Engineer: The target is a UspA domain-containing protein from Gammaproteobacteria: MTHGIRRILCCVGLRGDCDLVLDKAVGLALATGAELHVLHAVKSLSNDVVNTLKVNIRDRDVLGGLMQQRLDQAEEELDQRIATFWARHPELREAYGDRQVTRSVLEGYPASVIAHFAKRTGSDMIVLAANKRGFTATYAGKVTKGVIKRARVPVVVVPTRGE

The starting design is an 81-residue minibinder: MREELLRKIFSIIREQEEKGKAEFLSLDVDEEEILAFFTISEDVIVGSKFKGKIPSDFEGLRELDVEDLEVILVTMEVYLR

In silico complex, binder last:
Amino acid sequence: MTHGIRRILCCVGLRGDCDLVLDKAVGLALATGAELHVLHAVKSLSNDVVNTLKVNIRDRDVLGGLMQQRLDQAEEELDQRIATFWARHPELREAYGDRQVTRSVLEGYPASVIAHFAKRTGSDMIVLAANKRGFTATYAGKVTKGVIKRARVPVVVVPTRGE
Amino acid sequence: MREELLRKIFSIIREQEEKGKAEFLSLDVDEEEILAFFTISEDVIVGSKFKGKIPSDFEGLRELDVEDLEVILVTMEVYLR
């Protein structure tokens, strides 16, 4: 009997191909019957960048619009990646049936955003995409370590293959 | 059931060790908190948080809660089939 794996949070980056991590997350959702949510965390602009923008853009509505445009663009890209995934995997699409894959884009520090969202939504596990460098601390470890440190649920890391 | 989960997990680990594909990794993040990882395959790594001492091998998995063990087992079954 599966112990309540009912919600899976899949976190993807938009710089590389996310097909593999989506394939693995869908496979886990099919095996467990869990709901699947796909999250992309947009890294916050640094304080120096934000301060520079505030000095040069005094209209708060204009500045707010620019900040929101970053999130809107990421949302469109994420939608395209999910649509492309389903088009490339018609057998998975059919097996998944009428169940929904939901998605979100949130801004912040990736490890904090991911862990907080998992807790807020009641996720039972987190699936992460990370750049493959043979599981070295230099490349794949920062976000992974941060998520595991903050999360109250297990984390599965899917290394993306080098381009 | 905890004992059954562990039996299945270690059976899979033993099989992967015979193939040279199983690797236990542990990391100390901040001197105050312990993280450990282990590989399931070349393409999947599962990380869990441990309380207390850093485990030195797969036997440390016996200290994980049922929720962690369930994720580990289903991940192994999905990716190693």
């Amino acid at each position: 009997m599966t112990h309540g794996i009912r919600r899976i949070l899949c976190c993807v980056g938009l710089r590389g191909d996310c097909d593999l991590v989506l394939d693995k997350a869908v496979g886990l959702a099919l095996a467990t019957g869990a709901e699947l949510h796909v999250l992309h965390a947009v890294k916050s602009l640094s304080n120096d960048v934000v301060n520079t923008l505030k000095v040069n853009i005094r209209d708060r509505d204009v500045l707010g619009g620019l900040m929101q445009q970053r999130l809107d663009q990421a949302e469109e890209e994420l939608d395209q990646r999910i649509a492309t995934f389903w088009a490339r995997h018609p057998e998975l699409r059919e097996a998944y049936g009428d169940r929904q894959v939901t998605r979100s884009v949130l801004e912040g520090y990736p490890a904090s955003v991911i862990a907080h969202f998992a807790k807020r939504t009641g996720s039972d596990m987190i699936v992460l995409a990370a750049n493959k460098r043979g599981f070295t601390a230099t490349y794949a470890g920062k976000v992974t370590k941060g998520v595991i440190k903050r999360a109250r649920v297990p984390v599965v890391v899917v290394p993306t293959r080098g381009e | 059931m905890r004992e059954e989960l562990l039996r299945k997990i270690f059976s899979i680990i033993r099989e992967q060790e015979e193939k040279g594909k199983a690797e236990f990794l542990s990391l100390d993040v901040d001197e105050e908190e312990i993280l450990a990882f282990f590989t399931i395959s070349e393409d999947v790594i599962v990380g869990s948080k441990f309380k207390g001492k850093i485990p030195s091998d797969f036997e440390g998995l016996r200290e994980l809660d049922v929720e962690d063990l369930e994720v580990i087992l289903v991940t192994m079954e999905v990716y190693l089939r």

Where do they meet?

Analyst: Every structure and outcome here is a computed prediction, untested by experiment. The binder's third strand pairs with a target strand, I45 and G47 making backbone hydrogen bonds to target V157 and V155. Its second strand lies against target K145, I148 and K149, while its third helix covers a largely nonpolar surface including target I5, L28, M125 and P154.

Engineer: For the first trial, assess whether D30E+F37V+V46E+S48A damages binding.

Analyst: It does; predicted binding suffers badly. Originally, binder D30 forms a salt bridge with target K149 and F37 rests on target I148, while binder V46 and S48 only graze the site. The variant has no reliable placement. Losing an aromatic ring or adding charge to the pairing strand could be responsible, but the mutations cannot be separated. The starting design remains the incumbent.

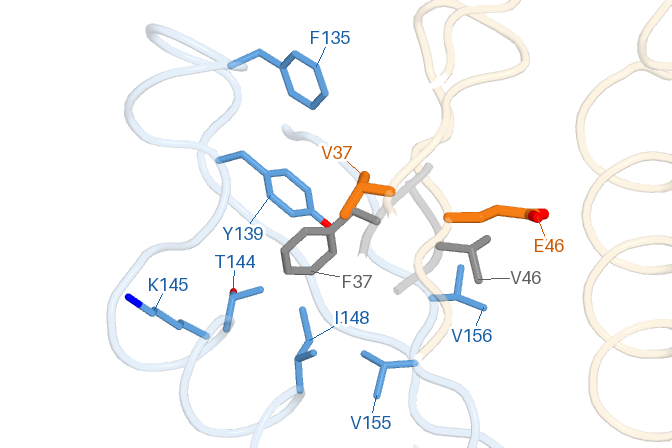
Binder F37V and V46E near target F135, I148, V155 and V156, with old side chains gray, new ones orange and target residues blue. Dashes in these pictures mark polar contacts in a single prediction; the text counts only contacts that most of the models share.

Engineer: Does E70D represent an improvement?

Analyst: No, a large predicted regression. Binder E70, in the third helix, only brushes target H3, G4 and I5. Aspartate keeps the charge with a shorter reach, yet no convincing complex emerges. Such light contacts don't explain the loss.

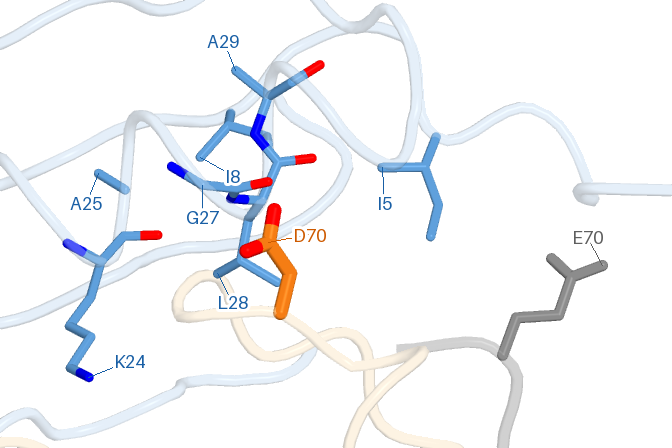
Binder E70D, laid onto the earlier design's pose, with target I5, I8, K24 and L28.

Engineer: Should V29L be avoided?

Analyst: Not necessarily; it's predicted to be neutral. Binder V29, in the first strand, has no lasting target contact, and the longer leucine just reaches target K145, I148 and K149. Binder K49 gains a hydrogen bond to the backbone of target A151 while L35 and F37 lose some packing, perhaps an even trade. The incumbent stays.

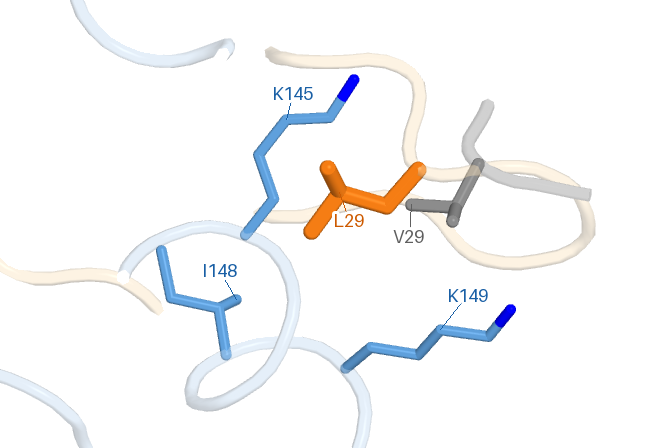
Binder V29L beside target K145, I148 and K149.

Engineer: How does V78F alter recognition of the target?

Analyst: Modelled recognition worsens. Binder V78, in the third helix, sits against target L28; with phenylalanine, the binder's position becomes uncertain. The rigid ring may fit poorly against the target helix.

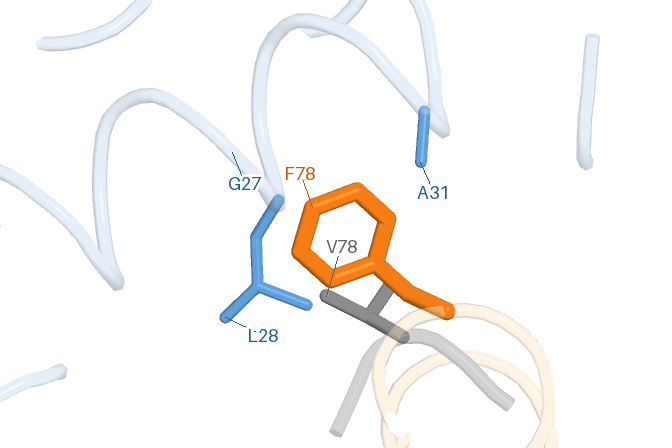
Binder V78F near target G27, L28 and A31.

Engineer: Is the G47A variant a poorer binder than the incumbent?

Analyst: No, it is predicted to be better, and becomes the incumbent. Alanine keeps the third strand's backbone bond to target V155 and adds a methyl group against target I148, a plausible nonpolar gain in this setting. Binder V44 also meets target K24 and K49 bonds to target A151, although binder L25 leaves target F135 and L35 leaves target K145.

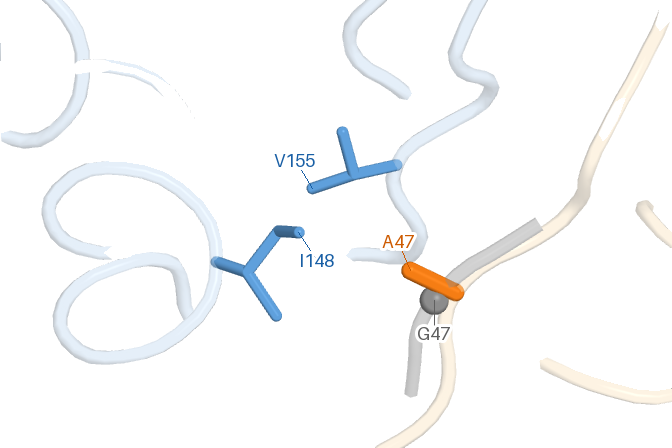
Binder G47A with target I148 and V155.

Engineer: Assess whether E33D+A36I+F37Y+A47G damages binding.

Analyst: It does; computed binding suffers. Binder residue 33 still skims target K149, residue 36 stays out of contact, and Y37 covers target F135 and I148 as phenylalanine does. Glycine 47 loses the packing on target I148 and the backbone bond to target V155. That makes it a suspect, though this trial doesn't isolate it.

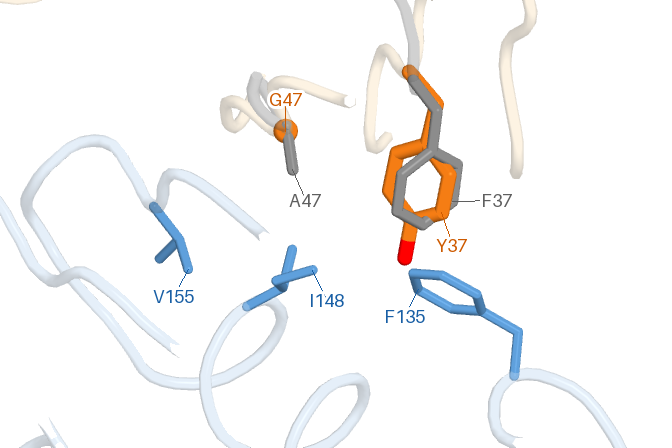
Binder F37Y and A47G with target F135, I148 and V155.

Engineer: Does F37Y+E42P+F58L+V66E represent an improvement?

Analyst: Yes, a predicted improvement, and all four mutations join the incumbent. In the second strand, the ring at 37 keeps target I148 and exchanges target F135 for A137 and A140. Binder P42, in a loop, grazes target F135 and P159; helical positions 58 and 66 make no stable contact. Binder D30 switches its salt bridge from target K149 to K145, while binder E33 pairs with K149 and L35 packs against it. No single mutation can take the credit.

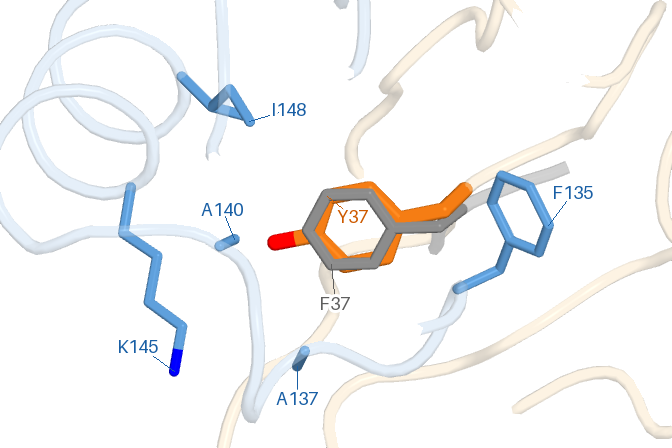
Binder F37Y among target F135, A137, A140 and I148.

Engineer: Should D30L be avoided?

Analyst: Yes, predicted binding drops. Leucine preserves this first-strand position's packing on target A137 but has no charge to pair with target K145. Binder E33 also loses its bridge to target K149, and K49 its bond to target A151, so the cost may lie in the wider polar network.

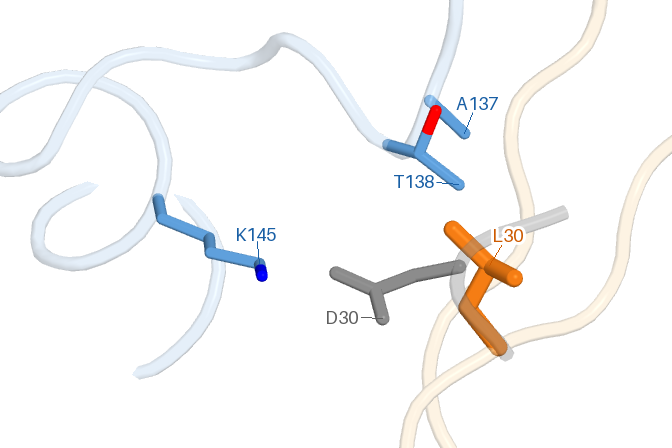
Binder D30L near target A137, T138 and K145.

Engineer: How does D28F+D43P+E70D+L73N alter recognition?

Analyst: Recognition is predicted to worsen sharply. In the incumbent, loop residue D43 rests on target L20, binder D28 and E70 make glancing contacts, and L73 makes no steady one. The variant cannot be placed with confidence. Proline might distort the approach to the third strand, but E70D, already harmful alone, could suffice.

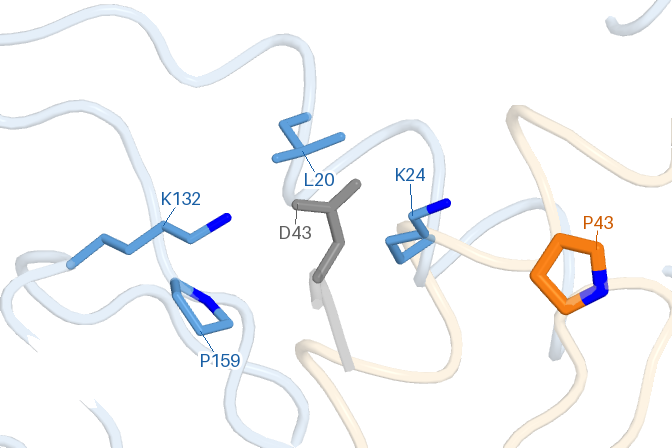
Binder D43P, laid onto the earlier design's pose, with target L20, K24, K132 and P159.

Engineer: Is D30E+L35A+K49R+V78R a poorer binder than the incumbent?

Analyst: Yes, it is expected to be poorer. Trimming binder L35 to alanine removes its packing on target I148 and K149. Binder R49 keeps only the backbone bond to target K149, and E30 bridges to that lysine instead of target K145. Binder R78 gains packing on target G27 and L28 and a bond to the G27 backbone. Reduced nonpolar cover around target I148 may outweigh those gains.

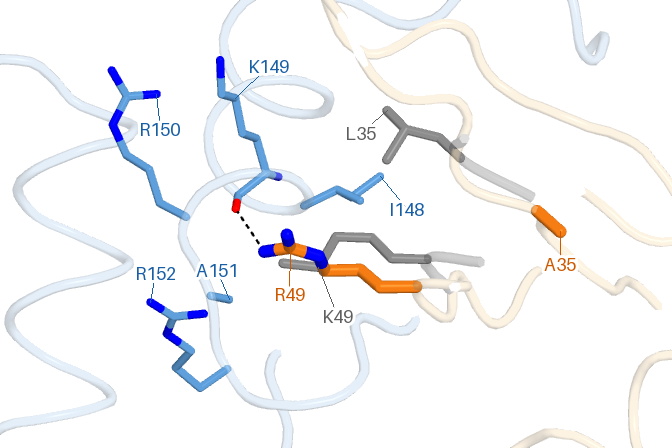
Binder K49R and L35A with target I148, K149 and A151.

Engineer: Assess whether Y79Q damages binding.

Analyst: It does; predicted binding suffers greatly. Binder Y79, in the third helix, lies on target K24 and L28 and hydrogen-bonds to the K24 backbone. Glutamine still bonds to that lysine but loses the packing, suggesting that the ring's broad surface matters. Farther away, binder E33 and L35 lose their hold on target K149.

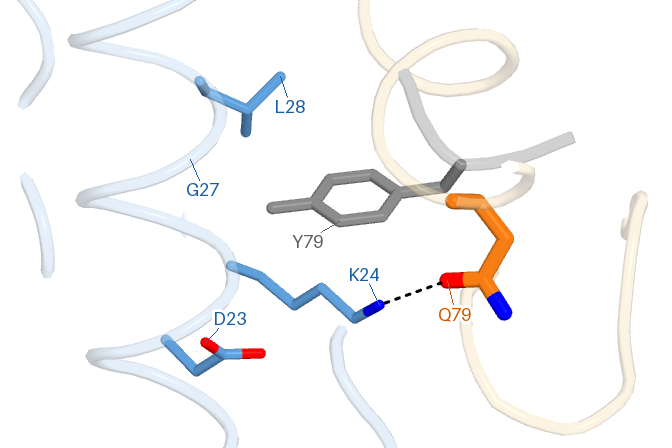
Binder Y79Q beside target D23, K24, G27 and L28.

Engineer: Does D43L represent an improvement?

Analyst: No, a large computed regression. Binder D43 lies against target L20, which might seem to invite a hydrophobic replacement, yet leucine finds no stable contact. The binder shifts, and its D30 and E33 lose their salt bridges. Aspartate may help shape this loop.

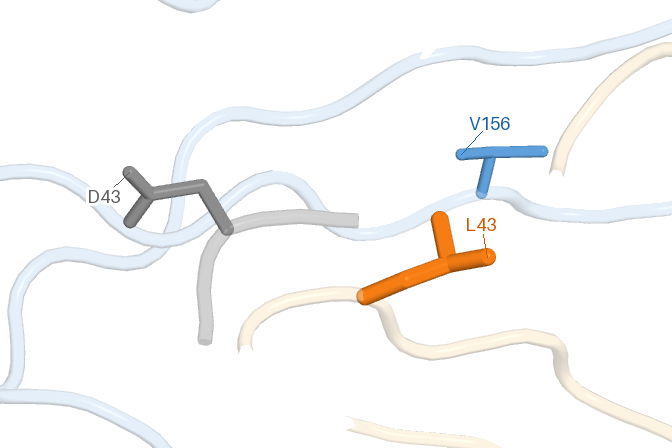
Binder D43L, with the old binder laid onto the new pose and target V156 drawn.

Engineer: Should K21L+L35E+Y37F+P42E be avoided?

Analyst: Yes, modelled binding drops. Binder E35 keeps target I148, putting charge beside a nonpolar residue, but loses target K149. Binder F37, lacking the hydroxyl, leaves target A137 and A140. In the binder's loops, E42 only brushes target K132 and position 21 remains uninvolved. The salt bridges to target K145 and K149 also disappear, so several causes are possible.

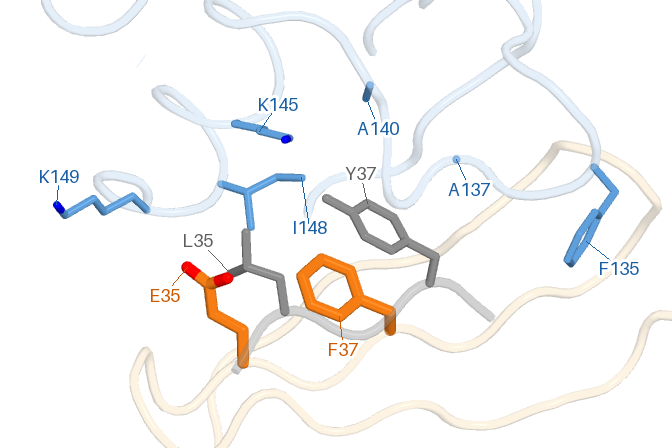
Binder Y37F and L35E with target A137, A140, I148 and K149.

Engineer: How does K49S alter recognition?

Analyst: Predicted recognition improves, and S49 joins the incumbent. Binder K49, in the third strand, packs against target I148 and K149 and bonds to the backbones of target K149 and A151. Serine merely grazes I148; binder D30 also loses its bridge and Y37 its packing on target I148. These losses don't explain the gain. Removing a positive charge near the target's lysines may help.

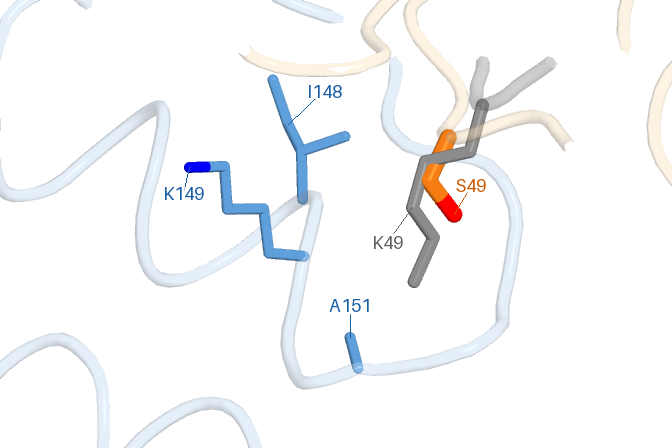
Binder K49S near target I148, K149 and A151.

Engineer: Is the D28E variant a poorer binder than the incumbent?

Analyst: Yes, far poorer by prediction. Binder D28, in the first strand, rests on target Y139, whereas the longer glutamate bridges to target K145. Binder D30 and E31 pair with target K149 in place of E33, and binder L35 comes off target I148. The new salt bridges apparently fail to repay the disrupted packing.

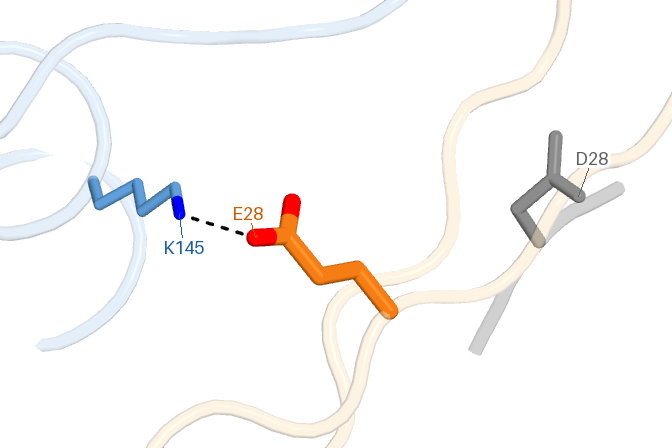
Binder D28E beside target K145, with the old binder laid onto the new pose.

Engineer: Assess whether A47G damages binding.

Analyst: It doesn't; predicted binding is about the same. Glycine gives up the packing on target I148 but this time keeps the backbone bond to target V155. Binder Y37 returns to I148 and D43 bridges to target K132, possibly compensating. The methyl group's value seems to depend on its surroundings. The incumbent keeps A47.

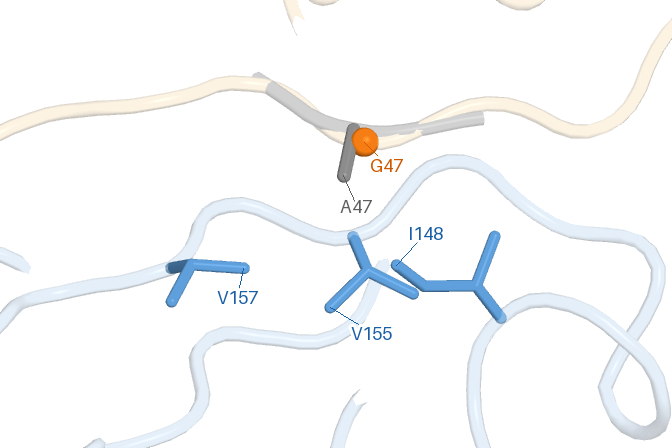
Binder A47G with target I148, V155 and V157.

Engineer: Which design is best overall?

Analyst: The one carrying F37Y+E42P+G47A+K49S+F58L+V66E, which has a confidently modelled interface and is predicted to bind far better than the start: MREELLRKIFSIIREQEEKGKAEFLSLDVDEEEILAYFTISPDVIVASSFKGKIPSDLEGLRELDEEDLEVILVTMEVYLR

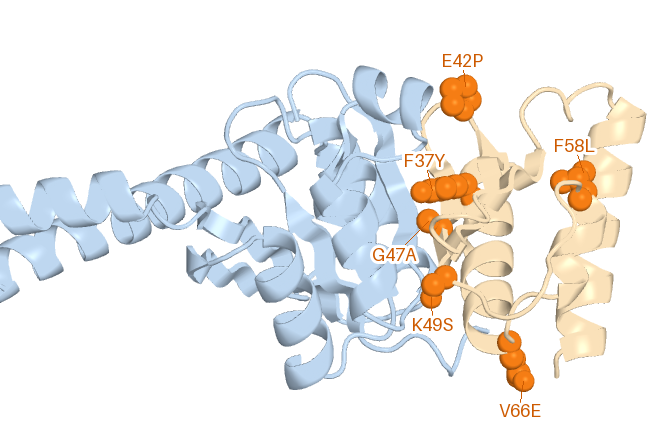
The final complex, target pale blue and binder pale orange, with side chains that differ from the start as orange spheres.

Engineer: What does this target want from a binder?

Analyst: The predictions favor backbone pairing from binder I45 and A47 to target V157 and V155, with packing on both sides. On one side, hydrophobic binder L35 and small A47 cover target I148, while aromatic Y37 meets target F135, Y139 and A140. On the other, binder V71, V74 and T75 cover the surface around target I5, L28 and T32, and the ring of Y79 lies on target K24 and L28.

They also favor serine over lysine at binder position 49, aspartate at 28, 30 and 43, and glutamate at 70. The bridge from binder E33 to target K149 vanishes in many poorer variants, though no trial isolates it. The predictions argue against leucine at binder 30 or 43, phenylalanine at 78 and glutamine at 79, and against treating aspartate and glutamate as interchangeable.